# A minibinder against a Pseudomonas Rap1a immunity protein

The target was a Rap1a immunity protein domain-containing protein from Pseudomonas, possibly a single domain of it, and the binder was a helical design of 65 residues.

Target sequence: MNAWIGAVALAGTLASGSATAAPVATGNELLQWCKKVLSDNEAESTSYTAGYCTAVVVTVGDLVKSINHDLGPKLQICVPSGVSNGQMVRVLVKYLEANPEKLHINATALTIFATQQAFPCKG

Starting binder sequence: SEEYREGKIAALEQFKELVLEEMPGEDGEEIAALIDEAIELAKQNYDSRELLRRAFRAIVRKLKS

Predicted starting complex, target first:
Amino acid sequence: MNAWIGAVALAGTLASGSATAAPVATGNELLQWCKKVLSDNEAESTSYTAGYCTAVVVTVGDLVKSINHDLGPKLQICVPSGVSNGQMVRVLVKYLEANPEKLHINATALTIFATQQAFPCKG
Amino acid sequence: SEEYREGKIAALEQFKELVLEEMPGEDGEEIAALIDEAIELAKQNYDSRELLRRAFRAIVRKLKS
């Protein structure tokens, strides 16, 4: 068991137990916050929660680019060049809407899962 | 906007907390210091992404060692 697998499981457990001490967003919050990024309403798309969503998406994108070479081939993620942050947010929203049974999982893990599902390397 | 940037910083702070929880000790503190530098750049509206990429590469190296 890699620390990454344990990290995802532990983060989900800790999120349920630390609501006031740590602002740990889950898919429930992430879905609504990421829709604000996509909104035509400038007040929504420049809001605090839109900033949070964008940062999660950008951070995961950078994580993937940084670690991909070290992942096993079946876990590698191949995001095409030219995929914008806005496109990634749309990918994430689609994933969250399609997977309501996973919305209790932490935001970072869900964003990784969404990226893996959308852009697997074909081998 | 100021609120948007504050949201971005909050997400980075959550990521730092997850790293410290999952990697306690000197390894996690080293990575958290890189994330803290990235947070400081973000507070000044500077690009913080290269520091975050360095933190991610450091995570991988420590997990492999």
């Amino acid at each position: 068991m890699n620390a990454w697998i344990g990290a995802v499981a532990l983060a989900g457990t800790l999120a349920s137990g630390s609501a006031t001490a740590a602002p740990v967003a889950t898919g429930n919050e992430l879905l609504q916050w990421c829709k604000k990024v996509l909104s035509d309403n400038e007040a929504e798309s420049t809001s605090y929660t839109a900033g949070y969503c964008t940062a999660v998406v950008v951070t995961v994108g950078d994580l993937v680019k940084s670690i991909n070479h070290d992942l096993g081939p079946k876990l590698q993620i191949c995001v095409p060049s030219g995929v914008s942050n806005g496109q990634m947010v749309r990918v994430l929203v689609k994933y969250l809407e399609a997977n309501p049974e996973k919305l209790h999982i932490n935001a970072t893990a869900l964003t990784i899962f969404a990226t893996q599902q959308a852009f697997p390397c074909k081998g | 906007s100021e609120e948007y940037r504050e949201g971005k910083i909050a997400a980075l702070e959550q990521f730092k907390e997850l790293v410290l929880e999952e990697m306690p000790g000197e390894d996690g503190e080293e990575i958290a210091a890189l994330i803290d530098e990235a947070i400081e750049l973000a507070k000044q509206n500077y690009d913080s992404r290269e520091l975050l990429r360095r933190a991610f590469r450091a995570i991988v190296r420590k997990l492999k060692s």

The site was mostly helical, with loops at its edges. Binder helix 1 lay along the target's T46 to A55 stretch, including Y48 and Y52, while binder helix 3 met the target's W4, T59, D62, L63, I67 and D70. All structures and binding effects described here were computed, and none was measured. Each trial was compared with the reference, the best design up to that point. Every substitution was in the binder.

## Helix 1 and the surface around target Y48 and Y52

Trial 1 made Q14N, and the predicted binding call was a large gain. Binder Q14, in helix 1, had rested against target V24 and hydrogen-bonded to target Y52. Asparagine, one methylene shorter, instead bonded to the target's N106 and T108 and to the backbone of A25 and T108. An amide both donates and accepts hydrogen bonds, and the shorter one apparently sat at the right distance for these partners. Contacts also shifted along the helix, with binder A11 reaching target A55 and binder Y4 leaving target T54. The variant became the reference.

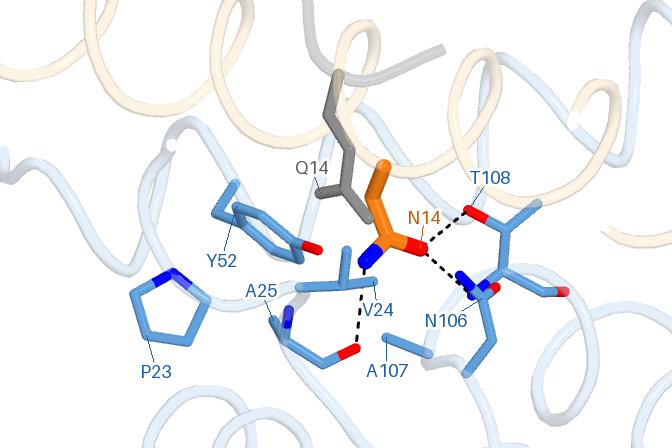
Position 14 in Q14N, with the old side chain in gray, the new one in orange and target residues, including A25, Y52, N106 and T108, in blue. The close-ups each come from a single predicted structure, whose polar contacts are dashed; the description keeps to bonds found in a majority of the models.

Trial 2 combined E3F and L18N, and the modelled interaction with the target suffered badly. In the reference, binder E3 lay against target S47 and Y48, and binder L18 against target N106, T108 and A109. The variant could not be placed reliably, so there were no new contacts to read. Losing a nonpolar side chain at 18 was a plausible cause, but the added bulk at 3 could not be excluded.

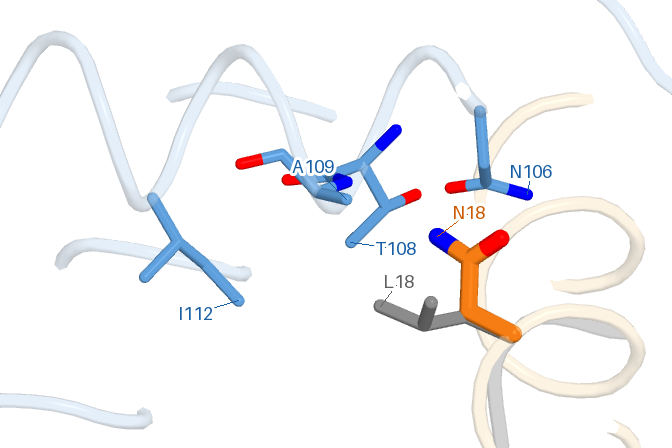
L18N beside target N106, T108, A109 and I112.

Trial 3 paired G7A with N14D, which lowered predicted affinity sharply. Binder G7 had only grazed target Y48, G51 and Y52, where a methyl group might not have fitted. Aspartate at 14 kept the shape of asparagine but replaced a hydrogen-bond donor with a negative charge, close to target backbone groups. Either change could have accounted for the lack of a dependable bound model.

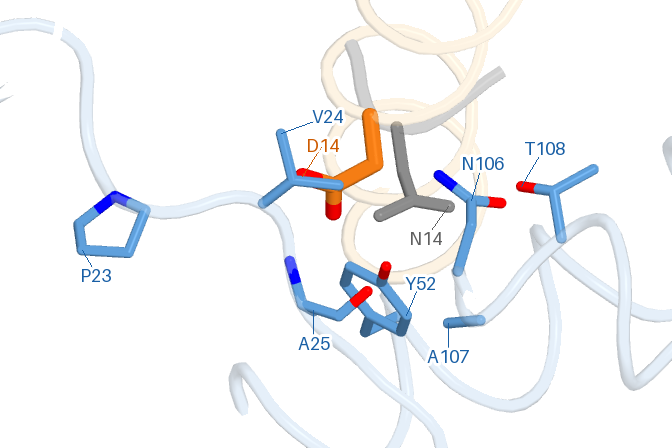
N14D with target A25, Y52, N106 and T108 around it.

In trial 4, the binder edited by A10L was expected to bind less strongly. Binder A10 had touched target Y48 and Y52, and leucine kept both while reaching P23 and W33. However, binder N14 lost its hydrogen bonds to target N106 and T108 and moved toward P23 and V24. The larger side chain seemed to have bought its extra packing by displacing a more valuable polar network.

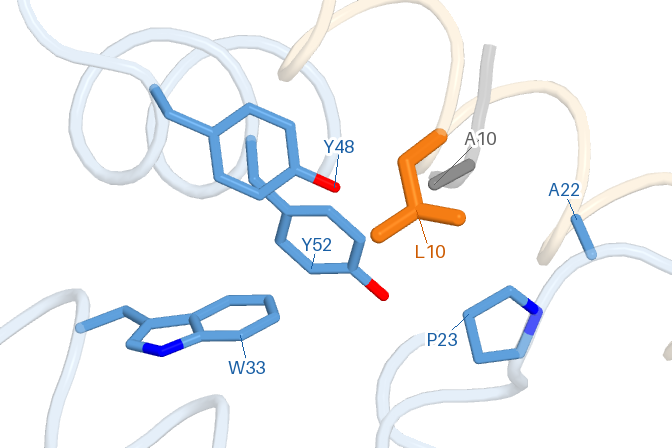
A10L among target P23, W33, Y48 and Y52.

Trial 5 evaluated E3Y together with Y4Q, and the computed verdict was strongly detrimental. Binder Y4 had covered target T46, A50 and G51, with a main-chain hydrogen bond to T46, while binder E3 lay beside target S47 and Y48. No trustworthy complex emerged. The pair removed an aromatic ring from one position and added one next door, and their separate effects remained unknown.

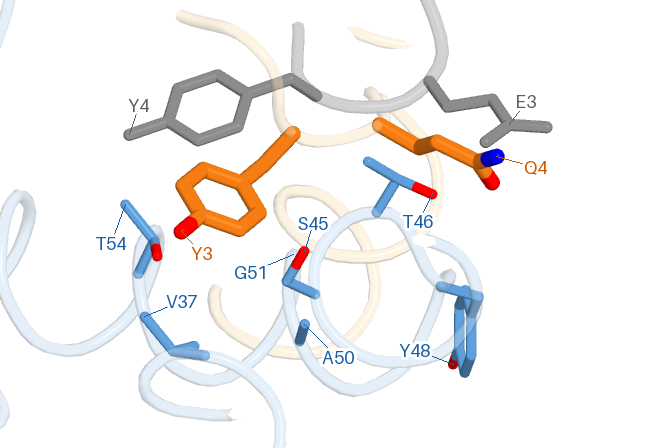
E3Y and Y4Q near target T46, Y48, A50 and G51.

## Helix 3 and the flanks of helix 1

For V60A in trial 6, the predicted call was a gain. Binder V60, in helix 3, had contacted target I67 and D70. Alanine touched only I67, but binder I59 and L63 now reached that residue as well. Trimming the branched side chain probably let the helix settle closer to this hydrophobic patch. The design improved even though binder R49 lost its salt bridge to target D62, and it became the reference, carrying Q14N and V60A.

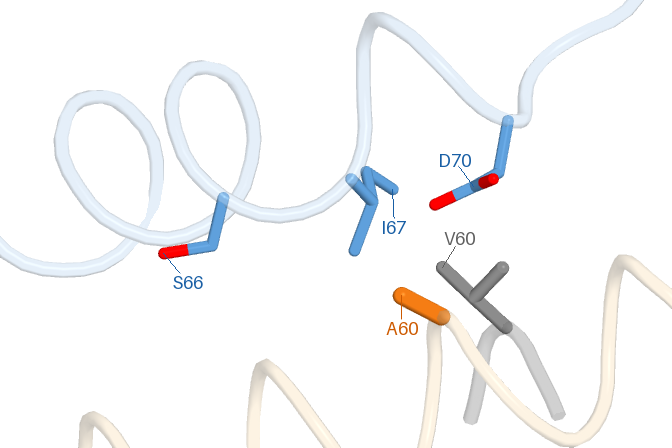
V60A facing target S66, I67 and D70.

Trial 7 introduced A10G, and the predicted interaction was essentially unaffected. Glycine only skimmed target Y48 and Y52, where alanine had packed. Binder E3 also left target Y48, while binder V19 picked up target W4 and binder L63 picked up target D70. The methyl group at 10 thus appeared dispensable, although the bulk of leucine had been costly. The reference was kept.

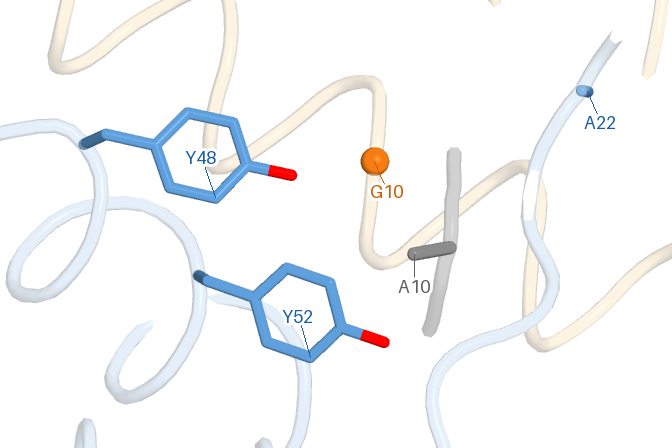
A10G next to target A22, Y48 and Y52.

Trial 8 made F15Y, which reduced the modelled affinity. Both rings lay against target T59 and T108 from helix 1. In helix 3, binder I59 lost target I67 and binder A60 gained target D70. The added hydroxyl found no hydrogen-bond partner on the target and may have been awkward to bury, but the contacts did not clearly explain the loss.

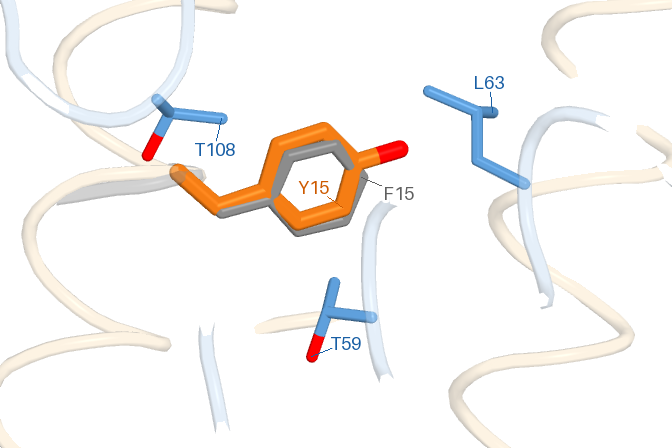
F15Y alongside target T59, L63 and T108.

With Y4L, in trial 9, the binder was predicted to bind far less strongly. Tyrosine had spread across target T46, A50 and G51, and the leucine variant had no well-defined position on the target. The hydrogen bond to T46 had used main-chain atoms, which leucine also has, so side-chain shape was the likelier problem. A flat ring probably suited the shallow alanine and glycine surface better than a branched group.

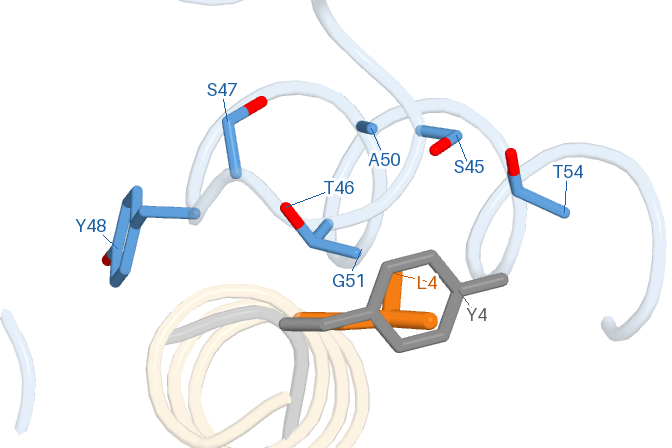
Y4L over target T46, A50, G51 and T54.

Trial 10 assessed S1D, and the computed verdict was inconsequential. At the binder's N-terminus, serine had hydrogen-bonded to the backbone of target T46, whereas aspartate bonded to target S47. Binder Y4 lost both its packing and its main-chain bond with T46 without an evident penalty, suggesting that this edge of the site was adaptable. The substitution was not carried forward.

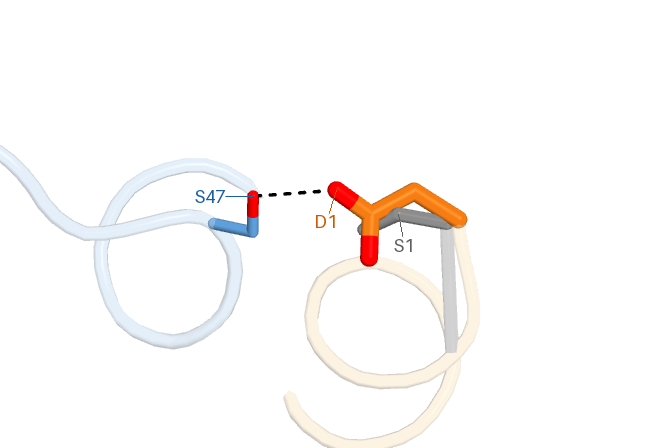
S1D beside target S47.

## The middle of the interface, around target T59 and T108

The predicted call for L18K, in trial 11, was a large loss. Binder L18 had sat against target N106, T108 and A109, and with lysine there the model settled on no reliable complex. That patch offered no acidic partner for a positive charge. This single substitution supported a need for a nonpolar residue at 18, consistent with the result for the pair containing L18N.

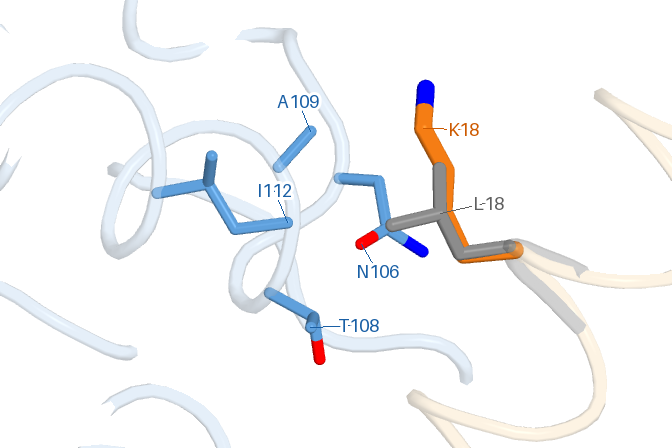
L18K facing target N106, T108, A109 and I112.

In trial 12, F56L, the computed interaction suffered. Binder F56 had spanned target T59, D62, L63 and S66, while leucine reached only D62 and L63. Binder I59 also lost target I67, and the return of the salt bridge between binder R49 and target D62 did not compensate. Helix 3 appeared to need the breadth of the ring as well as its hydrophobicity.

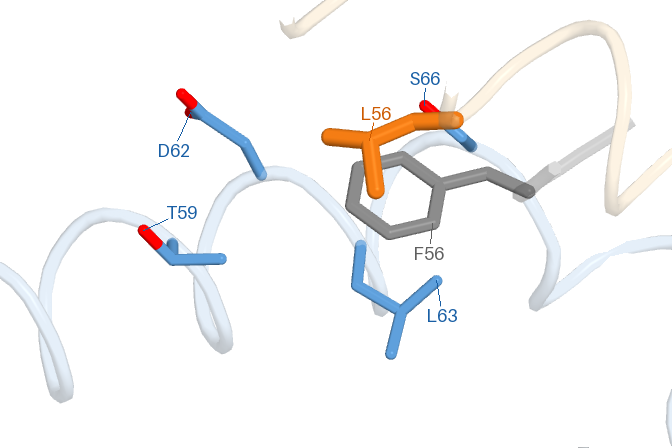
F56L against target T59, D62, L63 and S66.

Trial 13 made N14L, and predicted affinity fell steeply. Leucine is close to asparagine in size, but its side chain could not replace the hydrogen bonds to target A25, N106 and T108, and no credible bound arrangement was found. Taken with the glutamine and aspartate variants, this suggested that the pocket called for a short, neutral amide.

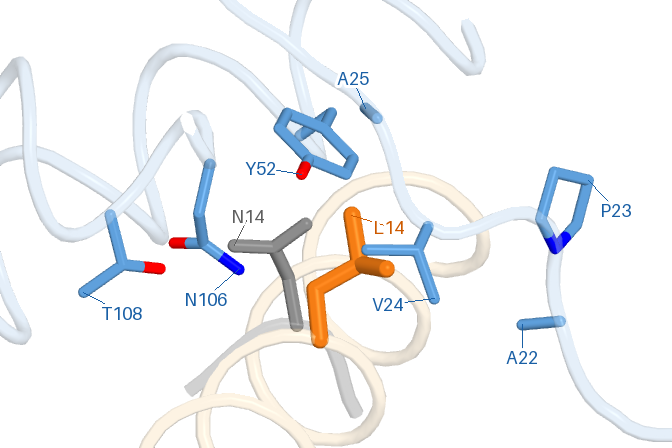
N14L near target A25, Y52, N106 and T108.

## The helix contacts and the connecting loop

Trial 14 applied Y4A and A11G, and the binder was expected to bind less strongly. Binder A4 touched only target S47, giving up the tyrosine's contacts with T46, A50 and G51. Binder A11 had nestled against target Y52, A55 and V56, whereas glycine merely brushed Y52, V56 and T108. Binder F15 also lost target T108. Both substitutions removed packing, so neither could be singled out. Unlike Y4L, this variant still gave a defined complex, so a missing ring alone did not fully explain the leucine result.

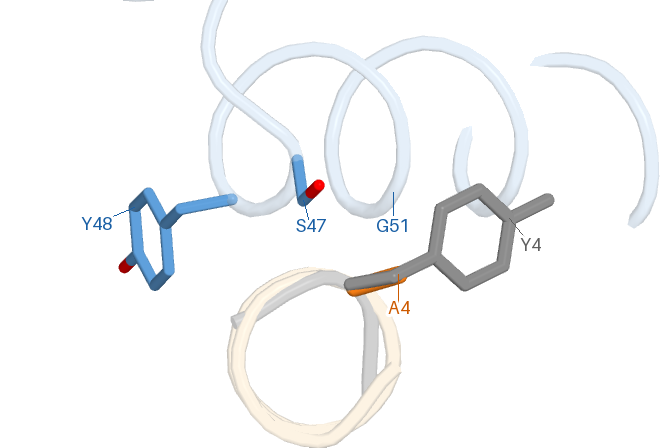
Y4A with target S47, Y48 and G51.

Trial 15 tested A10G with K64R, and the predicted verdict was beneficial. Glycine again drew back from target Y48 and Y52. Near the end of helix 3, binder K64 had touched target D70 without a salt bridge in the reference, and arginine formed one, its broad guanidinium group being well suited to a carboxylate. Binder N14 also gained a backbone hydrogen bond to target N106. Since A10G alone had been neutral, K64R was the likely source of the gain, though it may have depended on the glycine. Both substitutions entered the reference.

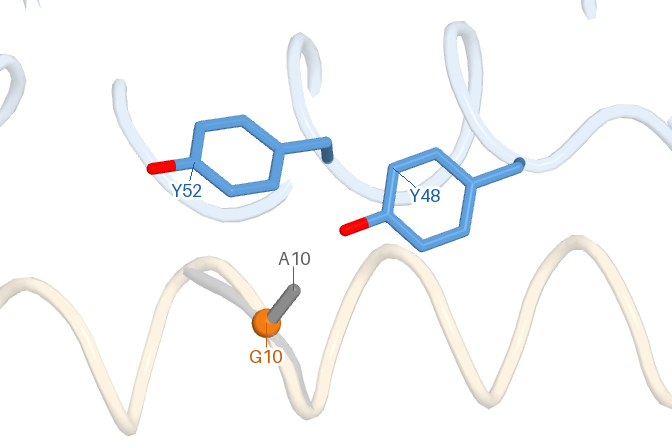
A10G beside target Y48 and Y52.

For A11V, in trial 16, the modelled call was a large loss. Binder A11 had fitted against target Y52, A55 and V56, and the valine variant could not be positioned with confidence. Its extra methyl groups probably crowded a space sized for alanine, and its branching near the backbone is also less favorable in a helix.

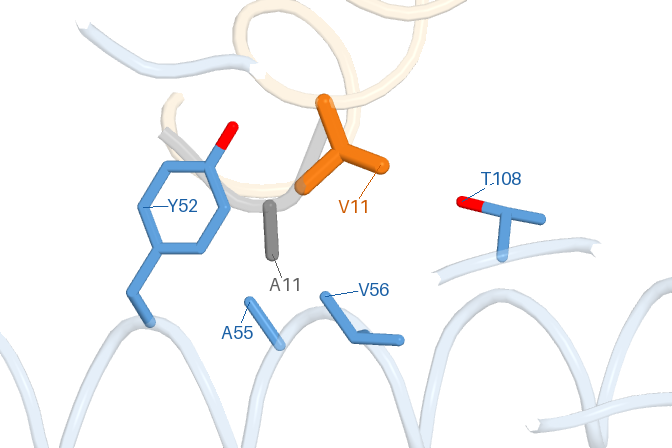
A11V among target Y52, A55, V56 and T108.

Trial 17 made Y46K, and the predicted interaction was about the same. This binder loop position had no persistent contact with the target as either tyrosine or lysine, which was consistent with its tolerance. Binder N14 lost a hydrogen bond to target Y52, with no apparent cost. The reference stayed as it was.

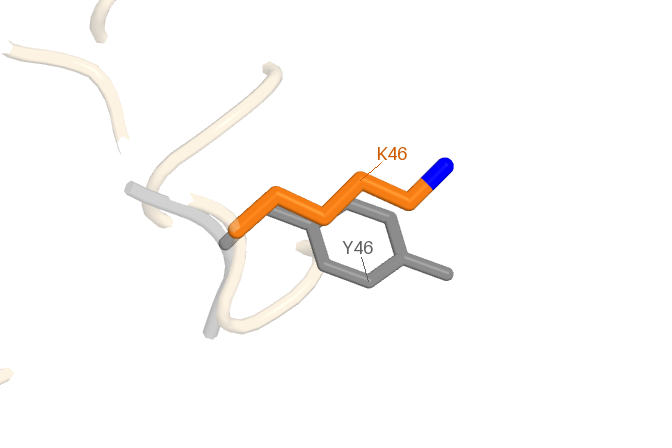
Y46K in the binder loop, with no target residue close enough to be drawn.

## The interface as a whole

The best design was the one from trial 15, carrying A10G, Q14N, V60A and K64R. It had a confidently modelled interface and was predicted to bind far better than the starting design.

Final binder sequence: SEEYREGKIGALENFKELVLEEMPGEDGEEIAALIDEAIELAKQNYDSRELLRRAFRAIARKLRS

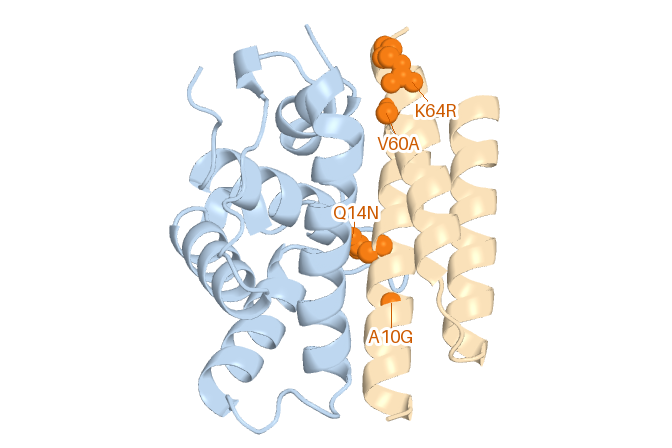
The final complex, with the target in pale blue, the binder in pale orange and the side chains that differ from the start as orange spheres.

On binder helix 1, the predictions favored a short, neutral amide at 14, bonding to the target's A25, N106 and T108. Around it they favored phenylalanine at 15 against target T59 and T108, and nonpolar leucine at 18 against target T108 and A109. Closer to the N-terminus, they preferred tyrosine at 4 over target A50 and G51, alanine or glycine at 10, and alanine at 11 against target Y52, A55 and V56.

On binder helix 3, they favored a broad aromatic ring at 56 and a small residue at 60, which apparently let binder I59 and L63 reach target I67. Arginine at 64, opposite target D70, was favored in the company of G10. Binder positions 1 and 46 each tolerated the charged residue tried there.

The predictions argued against added bulk at 10 or 11, a hydrophobic replacement at 14, a hydroxyl at 15, a positive charge at 18, and leucine in place of the rings at 4 or 56. Overall, they favored side chains small enough to let both helices seat closely, and disfavored extra packing that came at the expense of the hydrogen bonds made by binder N14.